User: A tyrosine stands out in a loop just past a helix, at a site on an archaeal Lrp/AsnC family transcriptional regulator. I want to follow a nanobody against this target, numbering each chain sequentially.

Target: MMTMGSDMEQALTALYGEDQVAAVITLKVDTKEADRIATEIAKFDVVYDVYLVTGDTDIVAKARFKNYKGLKDFVLSSLAPISGIKDTKTLMVVTTYKEGGQSRAQS

Starting nanobody: QVQLQESGGGLVQPGGSLRLSCAASGRISSTDINSWFRQAPGKEREFVAVALFSIGRAFYADSVQGRFTVSRDDAKNTVYLQMNSLKPEDTAVYYCAILRIRGIDDMTVYWGQGTQVTVSS

The predicted pose of the binder on its target:
């Protein structure tokens, strides 16, 4: 039985439990620092894809975590200290339909 | 903006059943997380159920496991809480909620107004 915290935090933790949690992380960075930052992000074991991209964001990374707490800790303790990041958005993956060129789910 | 309205509460005898409805209006996402909470007089609001219907996952508080079931009618934009084998301890105001996650730092919770459930002989 989990210790009571915020009721919504408890609900979210229960829903994601011990199942692997995947995230798509987008980063806006100083353009001259983009290669350095992407290289640093690529060194994290939880990160399996990193791209420099065109458009409204600069770097897109894909990462996997053991649970929701792992994702939260990574964003706060690993990503946040990297200098040169202007903005970060972490999108929690609900369902993977295709990955690595391989289909995962049928809709 | 999402607006939520619960209905279906009322007075019921121990052992009885009720089905609560949570009607949603506004822009709804398939990845929104639906939840039910309850608050009894003089107690803190407590978790009852949570569901992410797009992947068929639901979880329940231990106190209601096996007695309560969440479901959704997509055509009506309505989530249900089926409450069976009701006990006096289930007496509370029941709230539905939607958690919309745009990112780890960008979460919005939409709350309904609540509906009273009273289980009494």
């Amino acid at each position: 039985m989990m210790t009571m915290g915020s009721d919504m935090e408890q609900a979210l933790t229960a829903l994601y439990g011990e199942d692997q949690v995947a995230a798509v992380i987008t980063l806006k960075v100083d353009t001259k620092e983009a290669d350095r930052i992407a290289t640093e992000i690529a060194k994290f074991d939880v990160v399996y894809d990193v791209y420099l991209v065109t458009g409204d964001t600069d770097i897109v990374a894909k990462a996997r975590f053991k649970n929701y707490k792992g994702l939260k800790d990574f964003v706060l303790s690993s990503l946040a200290p990297i200098s040169g990041i202007k903005d970060t958005k972490t999108l929690m993956v609900v369902t993977t339909y295709k990955e690595g060129g391989q289909s995962r789910a049928q809709s | 903006q999402v607006q939520l309205q619960e209905s279906g509460g009322g007075l019921v005898q121990p052992g009885g059943s009720l089905r609560l409805s949570c009607a949603a209006s506004g822009r709804i996402s398939s990845t929104d997380i639906n939840s039910w909470f309850r608050q009894a007089p003089g107690k803190e609001r407590e978790f009852v159920a949570v569901a992410l219907f797009s992947i068929g996952r639901a979880f329940y508080a231990d106190s209601v496991q096996g007695r309560f079931t969440v479901s959704r009618d997509d055509a009506k934009n309505t989530v249900y809480l089926q409450m069976n084998s009701l006990k006096p301890e289930d007496t509370a105001v029941y709230y539905c909620a939607i958690l919309r996650i745009r990112g780890i730092d960008d979460m919005t919770v939409y709350w309904g107004q609540g509906t009273q459930v009273t289980v009494s002989s």

Advisor: The site combines helices, loops and a stretch of strand. Every structure and binding outcome here is a computed estimate, with no measurement behind it. Each mutant of the nanobody is compared with the parent sequence, meaning the best design so far.

User: Characterise the binding outcome of G103Y, in CDR3.

Advisor: Greatly improved binding is predicted, and this mutant becomes the parent sequence. The starting design has no reliable docked position, whereas Y103 lies along the target's strand at K89, T90 and L91. Its ring probably supplies a broad surface that glycine lacks.

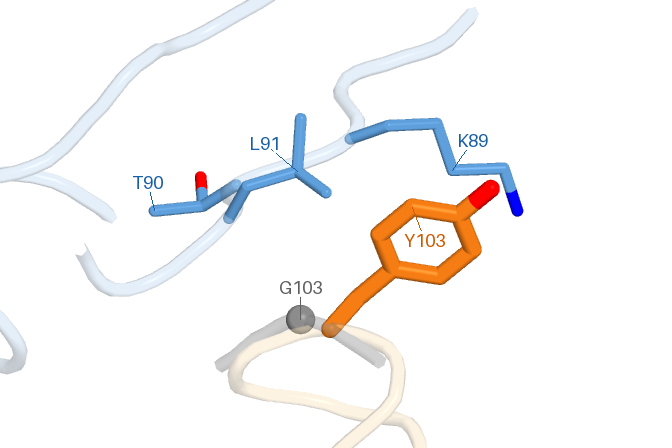
G103Y beside target K89, T90 and L91, with the old residue gray, the new one orange and the target's residues blue. Each close-up shows one of several predicted models, with close polar atoms joined by dashes; a bond that most other predictions lack is treated as absent in the text.

User: Explain what R57K, in CDR2, does to binding.

Advisor: It leaves predicted binding about the same, so R57 stays. Arginine only grazes target L15, while lysine forms a salt bridge with target D19. That ion pair brings no clear gain, perhaps because water competes for it.

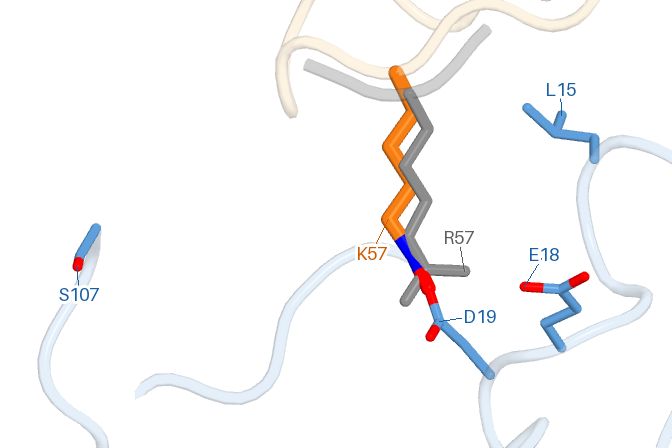
R57K with target L15, E18 and D19.

User: Does L52Q, also in CDR2, enhance binding?

Advisor: No, modelled binding is essentially unaltered, and L52 is kept. Glutamine preserves the contact with target L15 and adds a hydrogen bond to Y16. Meanwhile, binder I104 trades target Y68 and K72 for V75 and M92, with no net benefit.

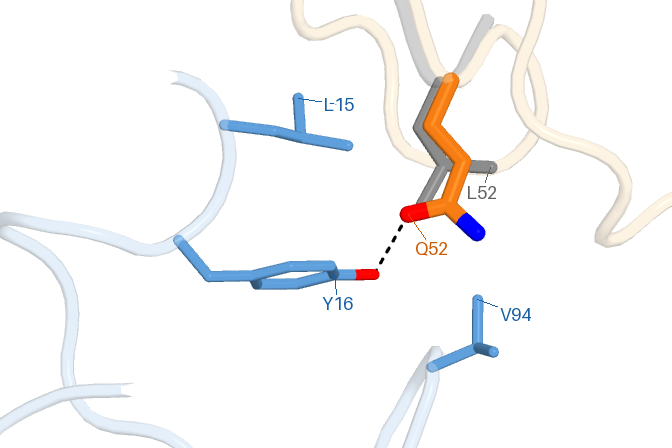
L52Q with target L15, Y16 and V94.

User: What is the outcome of V109I, in CDR3?

Advisor: Essentially unchanged binding is predicted, so V109 remains. Either side chain rests against target M8. Binder F37 and W111 lose touch with that methionine, and W111 meets target D7 instead, so the extra carbon seems merely to rearrange the packing.

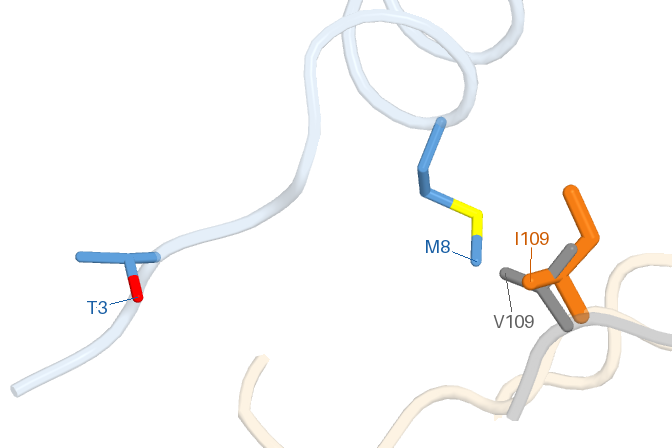
V109I with target T3 and M8.

User: What does R57N do to binding?

Advisor: It makes little predicted difference and is not adopted. Asparagine brushes target L15 and D19, much as arginine brushes L15. In this parent sequence, the position does not appear to need a positive charge.

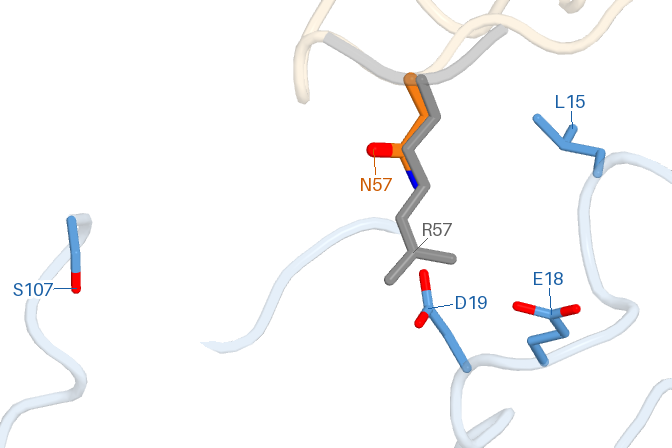
R57N with target L15, E18 and D19.

User: Does Y103Q strengthen binding?

Advisor: No, it reduces predicted binding, so Y103 stays. Glutamine still lies against target K89 and T90 and gains a hydrogen bond to the T90 backbone, but it loses L91. The polar bond apparently cannot replace the ring's nonpolar coverage.

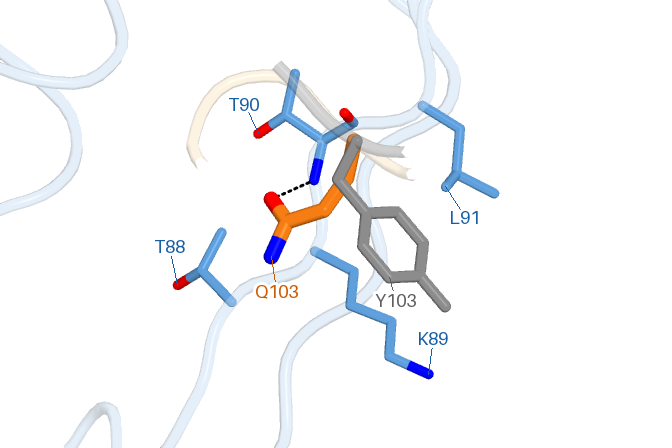
Y103Q with target T88, K89, T90 and L91.

User: Characterise the outcome of I101P, in CDR3.

Advisor: Severely impaired binding is predicted, and I101 is retained. Isoleucine sits against target M92, whereas proline only skims Y16. The nanobody shifts, gaining contacts with target Y16, M8 and A11, but binder F37 and R45 release target D7, and binder L52 leaves L15. Losing the M92 contact plausibly contributes, and proline may also distort the loop.

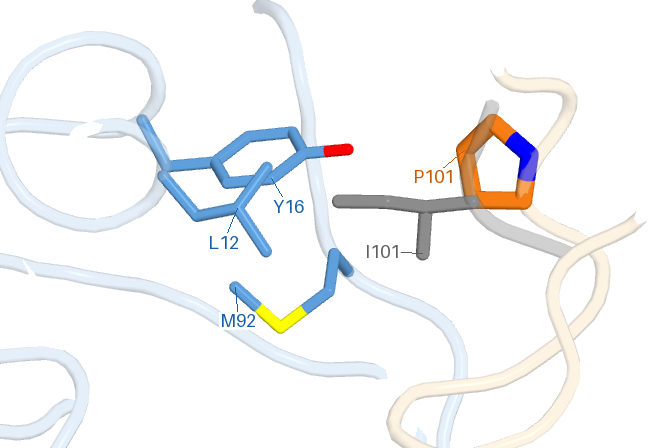
I101P with target L12, Y16 and M92.

User: Explain the effect of L99I, in the same loop.

Advisor: It leaves computed binding roughly level, so L99 stays. Leucine reaches target M4, M8 and L12, while isoleucine keeps only M8. The nanobody repositions, giving up contacts at target D7 and A11 as binder I33 meets Y16 and binder R57 engages L15. These changes may offset each other.

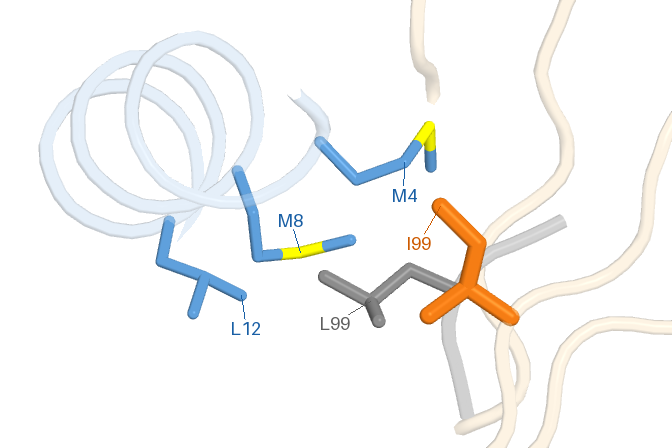
L99I with target M4, M8 and L12.

User: Does D105S, in CDR3, enhance binding?

Advisor: No, predicted binding hardly moves, and D105 is kept. Aspartate has no consistent partner, and serine scarcely reaches target T88. Binder I101 gains target L12, and binder I104 exchanges Y68 and K72 for M92. Position 105 itself seems peripheral.

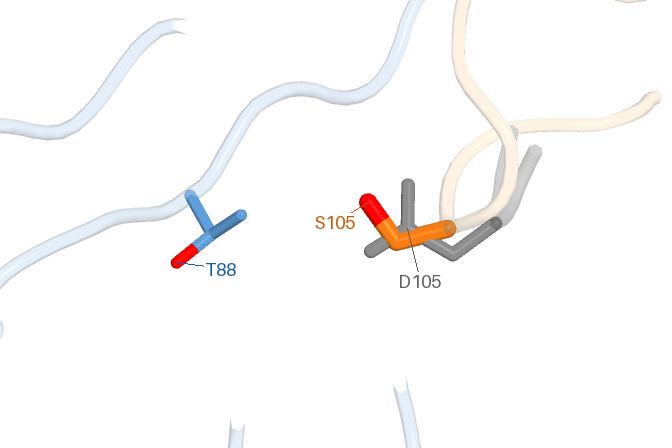
D105S with target T88.

User: What is the binding outcome of Y103K?

Advisor: Much weaker binding is predicted, so the substitution is dropped. Where tyrosine covers target K89, T90 and L91, the lysine mutant has no dependable placement at all. Losing the ring and putting a positive charge near K89 could both contribute.

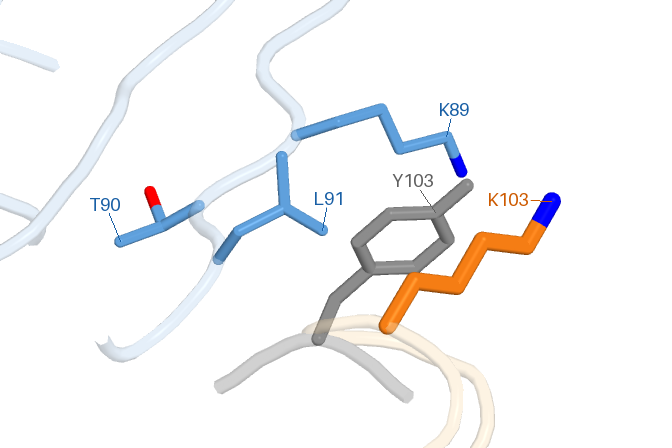
Y103K laid onto the parent sequence's pose, with target K89, T90 and L91.

User: What does I101A do to binding?

Advisor: It sharply impairs modelled binding, and I101 stays. Alanine loses target M92 and finds no lasting replacement. Binder I104 also loses target K72, and binder M107 loses Y68. Together with the proline result, this suggests that isoleucine's bulk helps seat the surrounding loop.

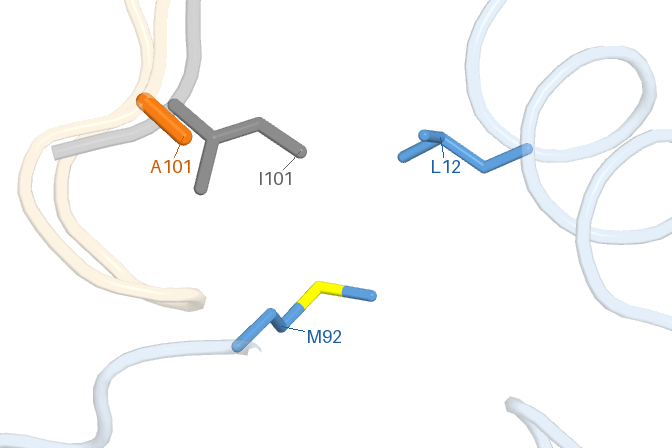
I101A with target L12 and M92.

User: Does F59P, in CDR2, enhance binding?

Advisor: Yes, it enhances predicted binding, and this mutant becomes the parent sequence. Proline meets target A14 and L15, just as phenylalanine does. Elsewhere, binder R57 gains a hydrogen bond to the L15 backbone, and binder I104 reaches target M2. Proline restricts the backbone and may position its neighbours better, though its own contacts do not explain the gain.

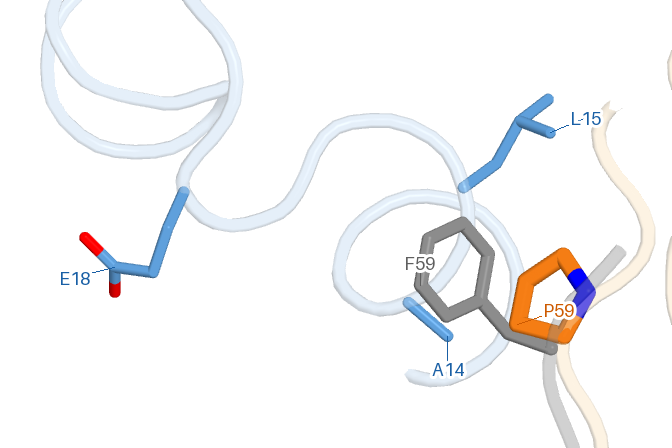
F59P with target A14, L15 and E18.

User: Characterise the outcome of I104L, in CDR3.

Advisor: Improved binding is predicted, so L104 enters the parent sequence. Both residues touch target Y68, L71 and T90 and form a backbone-to-backbone hydrogen bond with T90. Leucine gives up target M2 and K72 and reaches V75. Branching farther from the backbone may suit this hydrophobic patch between helix and strand.

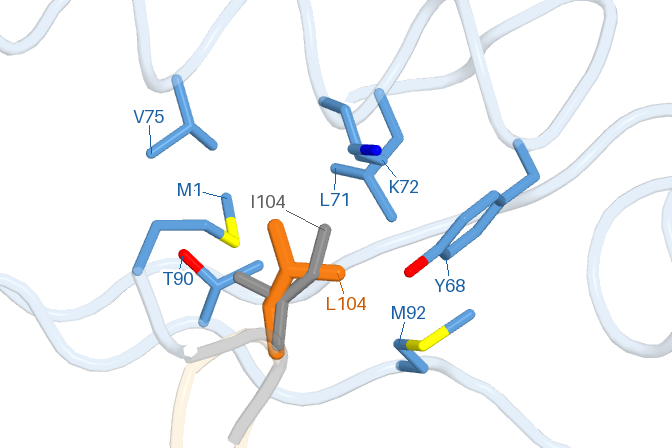
I104L with target Y68, L71, K72, V75 and T90.

User: Explain what L52N does to binding.

Advisor: It weakens computed binding, so L52 remains. Asparagine still touches target L15, and binder R57 adds packing against target D19, so the contacts offer no clear explanation. Since glutamine is tolerated in an earlier parent sequence, polarity alone is an unlikely cause, and the shorter reach may matter.

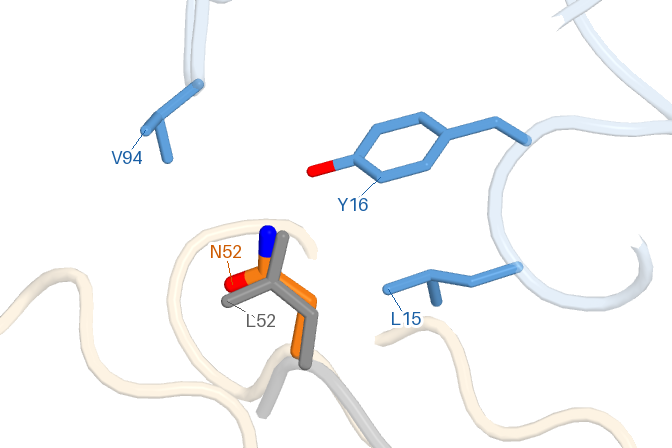
L52N with target L15, Y16 and V94.

User: Does T31L, in CDR1, enhance binding?

Advisor: No, expected binding is about the same, and T31 is kept. Both side chains lean on target V94, and the greasier leucine finds no additional partner.

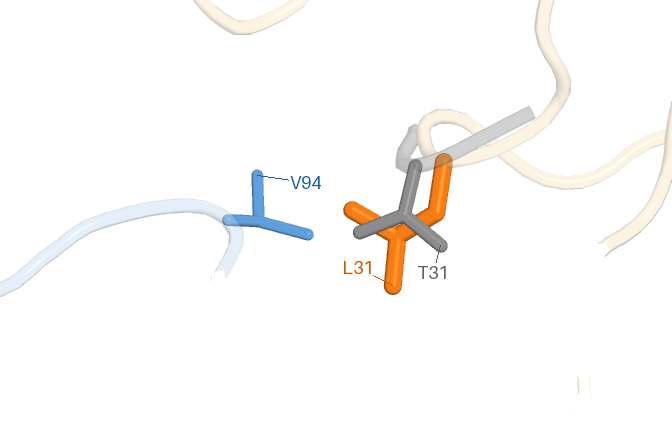
T31L with target V94.

User: What is the outcome of R57G?

Advisor: Impaired binding is predicted, so R57 stays. In the current parent sequence, arginine hydrogen-bonds to the backbone of target L15 and forms a salt bridge with D19. Glycine holds no stable contact. Lysine and asparagine are tolerated before F59P, so either a polar side chain suffices or arginine matters more in its present arrangement.

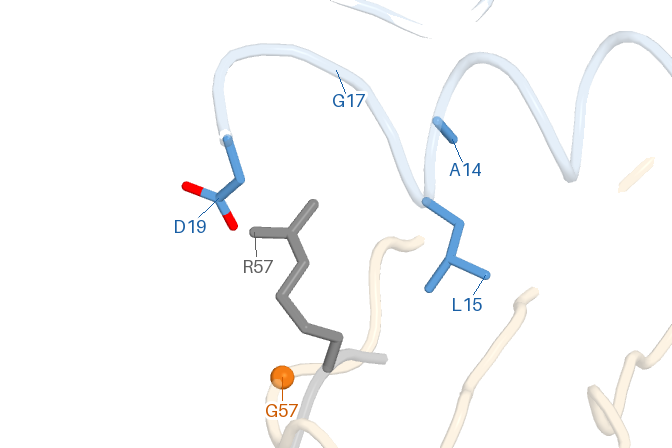
R57G with target A14, L15, G17 and D19.

User: What does L104G do to binding?

Advisor: It drastically reduces predicted binding and is not carried forward. Leucine nestles among target Y68, L71, V75 and T90, whereas the glycine mutant cannot be placed with confidence. Glycine could in principle still make the backbone bond to T90, so the side chain probably anchors this stretch.

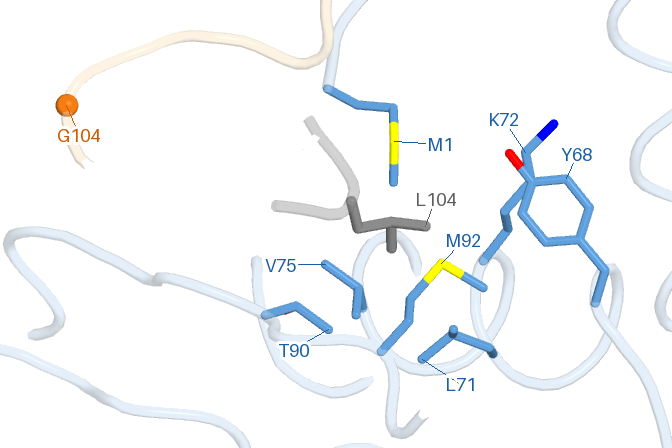
L104G laid onto the parent sequence's pose, with target Y68, L71, V75 and T90.

User: Does Y103D strengthen binding?

Advisor: No, predicted binding falls steeply, and Y103 stays. Aspartate forms a salt bridge with target K89 but gives up tyrosine's packing along K89, T90 and L91. With glycine, glutamine and lysine also trailing tyrosine, broad coverage appears more valuable here than either charge.

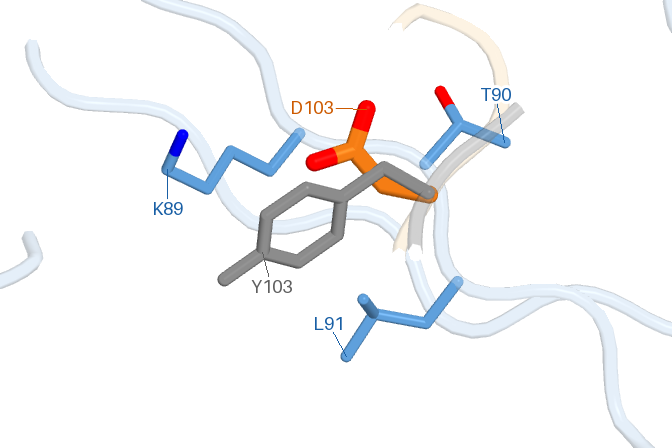
Y103D with target K89, T90 and L91.

User: Which design is best overall, and what does this target want?

Advisor: The best carries F59P/G103Y/I104L. It has a confidently modelled interface and far better predicted binding than the start.

Final nanobody: QVQLQESGGGLVQPGGSLRLSCAASGRISSTDINSWFRQAPGKEREFVAVALFSIGRAPYADSVQGRFTVSRDDAKNTVYLQMNSLKPEDTAVYYCAILRIRYLDDMTVYWGQGTQVTVSS

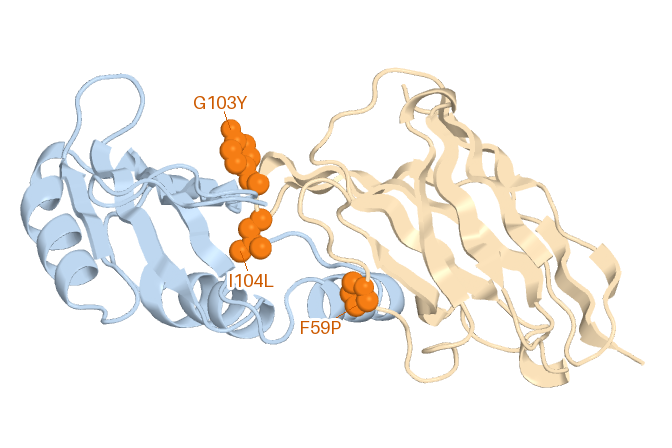
The whole final complex, with the target pale blue, the binder pale orange and the side chains that differ from the start as orange spheres.

The predictions favor a hydrophobic CDR3 laid against the target's strand. They prefer tyrosine at binder position 103 to cover target K89, T90 and L91, and a bulky aliphatic residue at 101 against target M92. At 104, leucine does best, reaching target Y68, L71 and V75 while its backbone bonds to T90.

Along the target's first helix, they favor proline at binder 59 beside A14 and L15, leucine or a similarly long side chain at 52, and a polar side chain such as arginine at 57, near target D19. Binder L99, V109, F37 and W111 surround target M8, and binder R45 pairs with target D7, although those framework residues are untested. The substitutions tried at binder 31, 99, 105 and 109 make little difference.

The predictions argue against alanine or proline at 101, glycine at 57, 103 or 104, asparagine at 52, and trading the ring at 103 for a polar or charged group, even one that adds a hydrogen bond or salt bridge.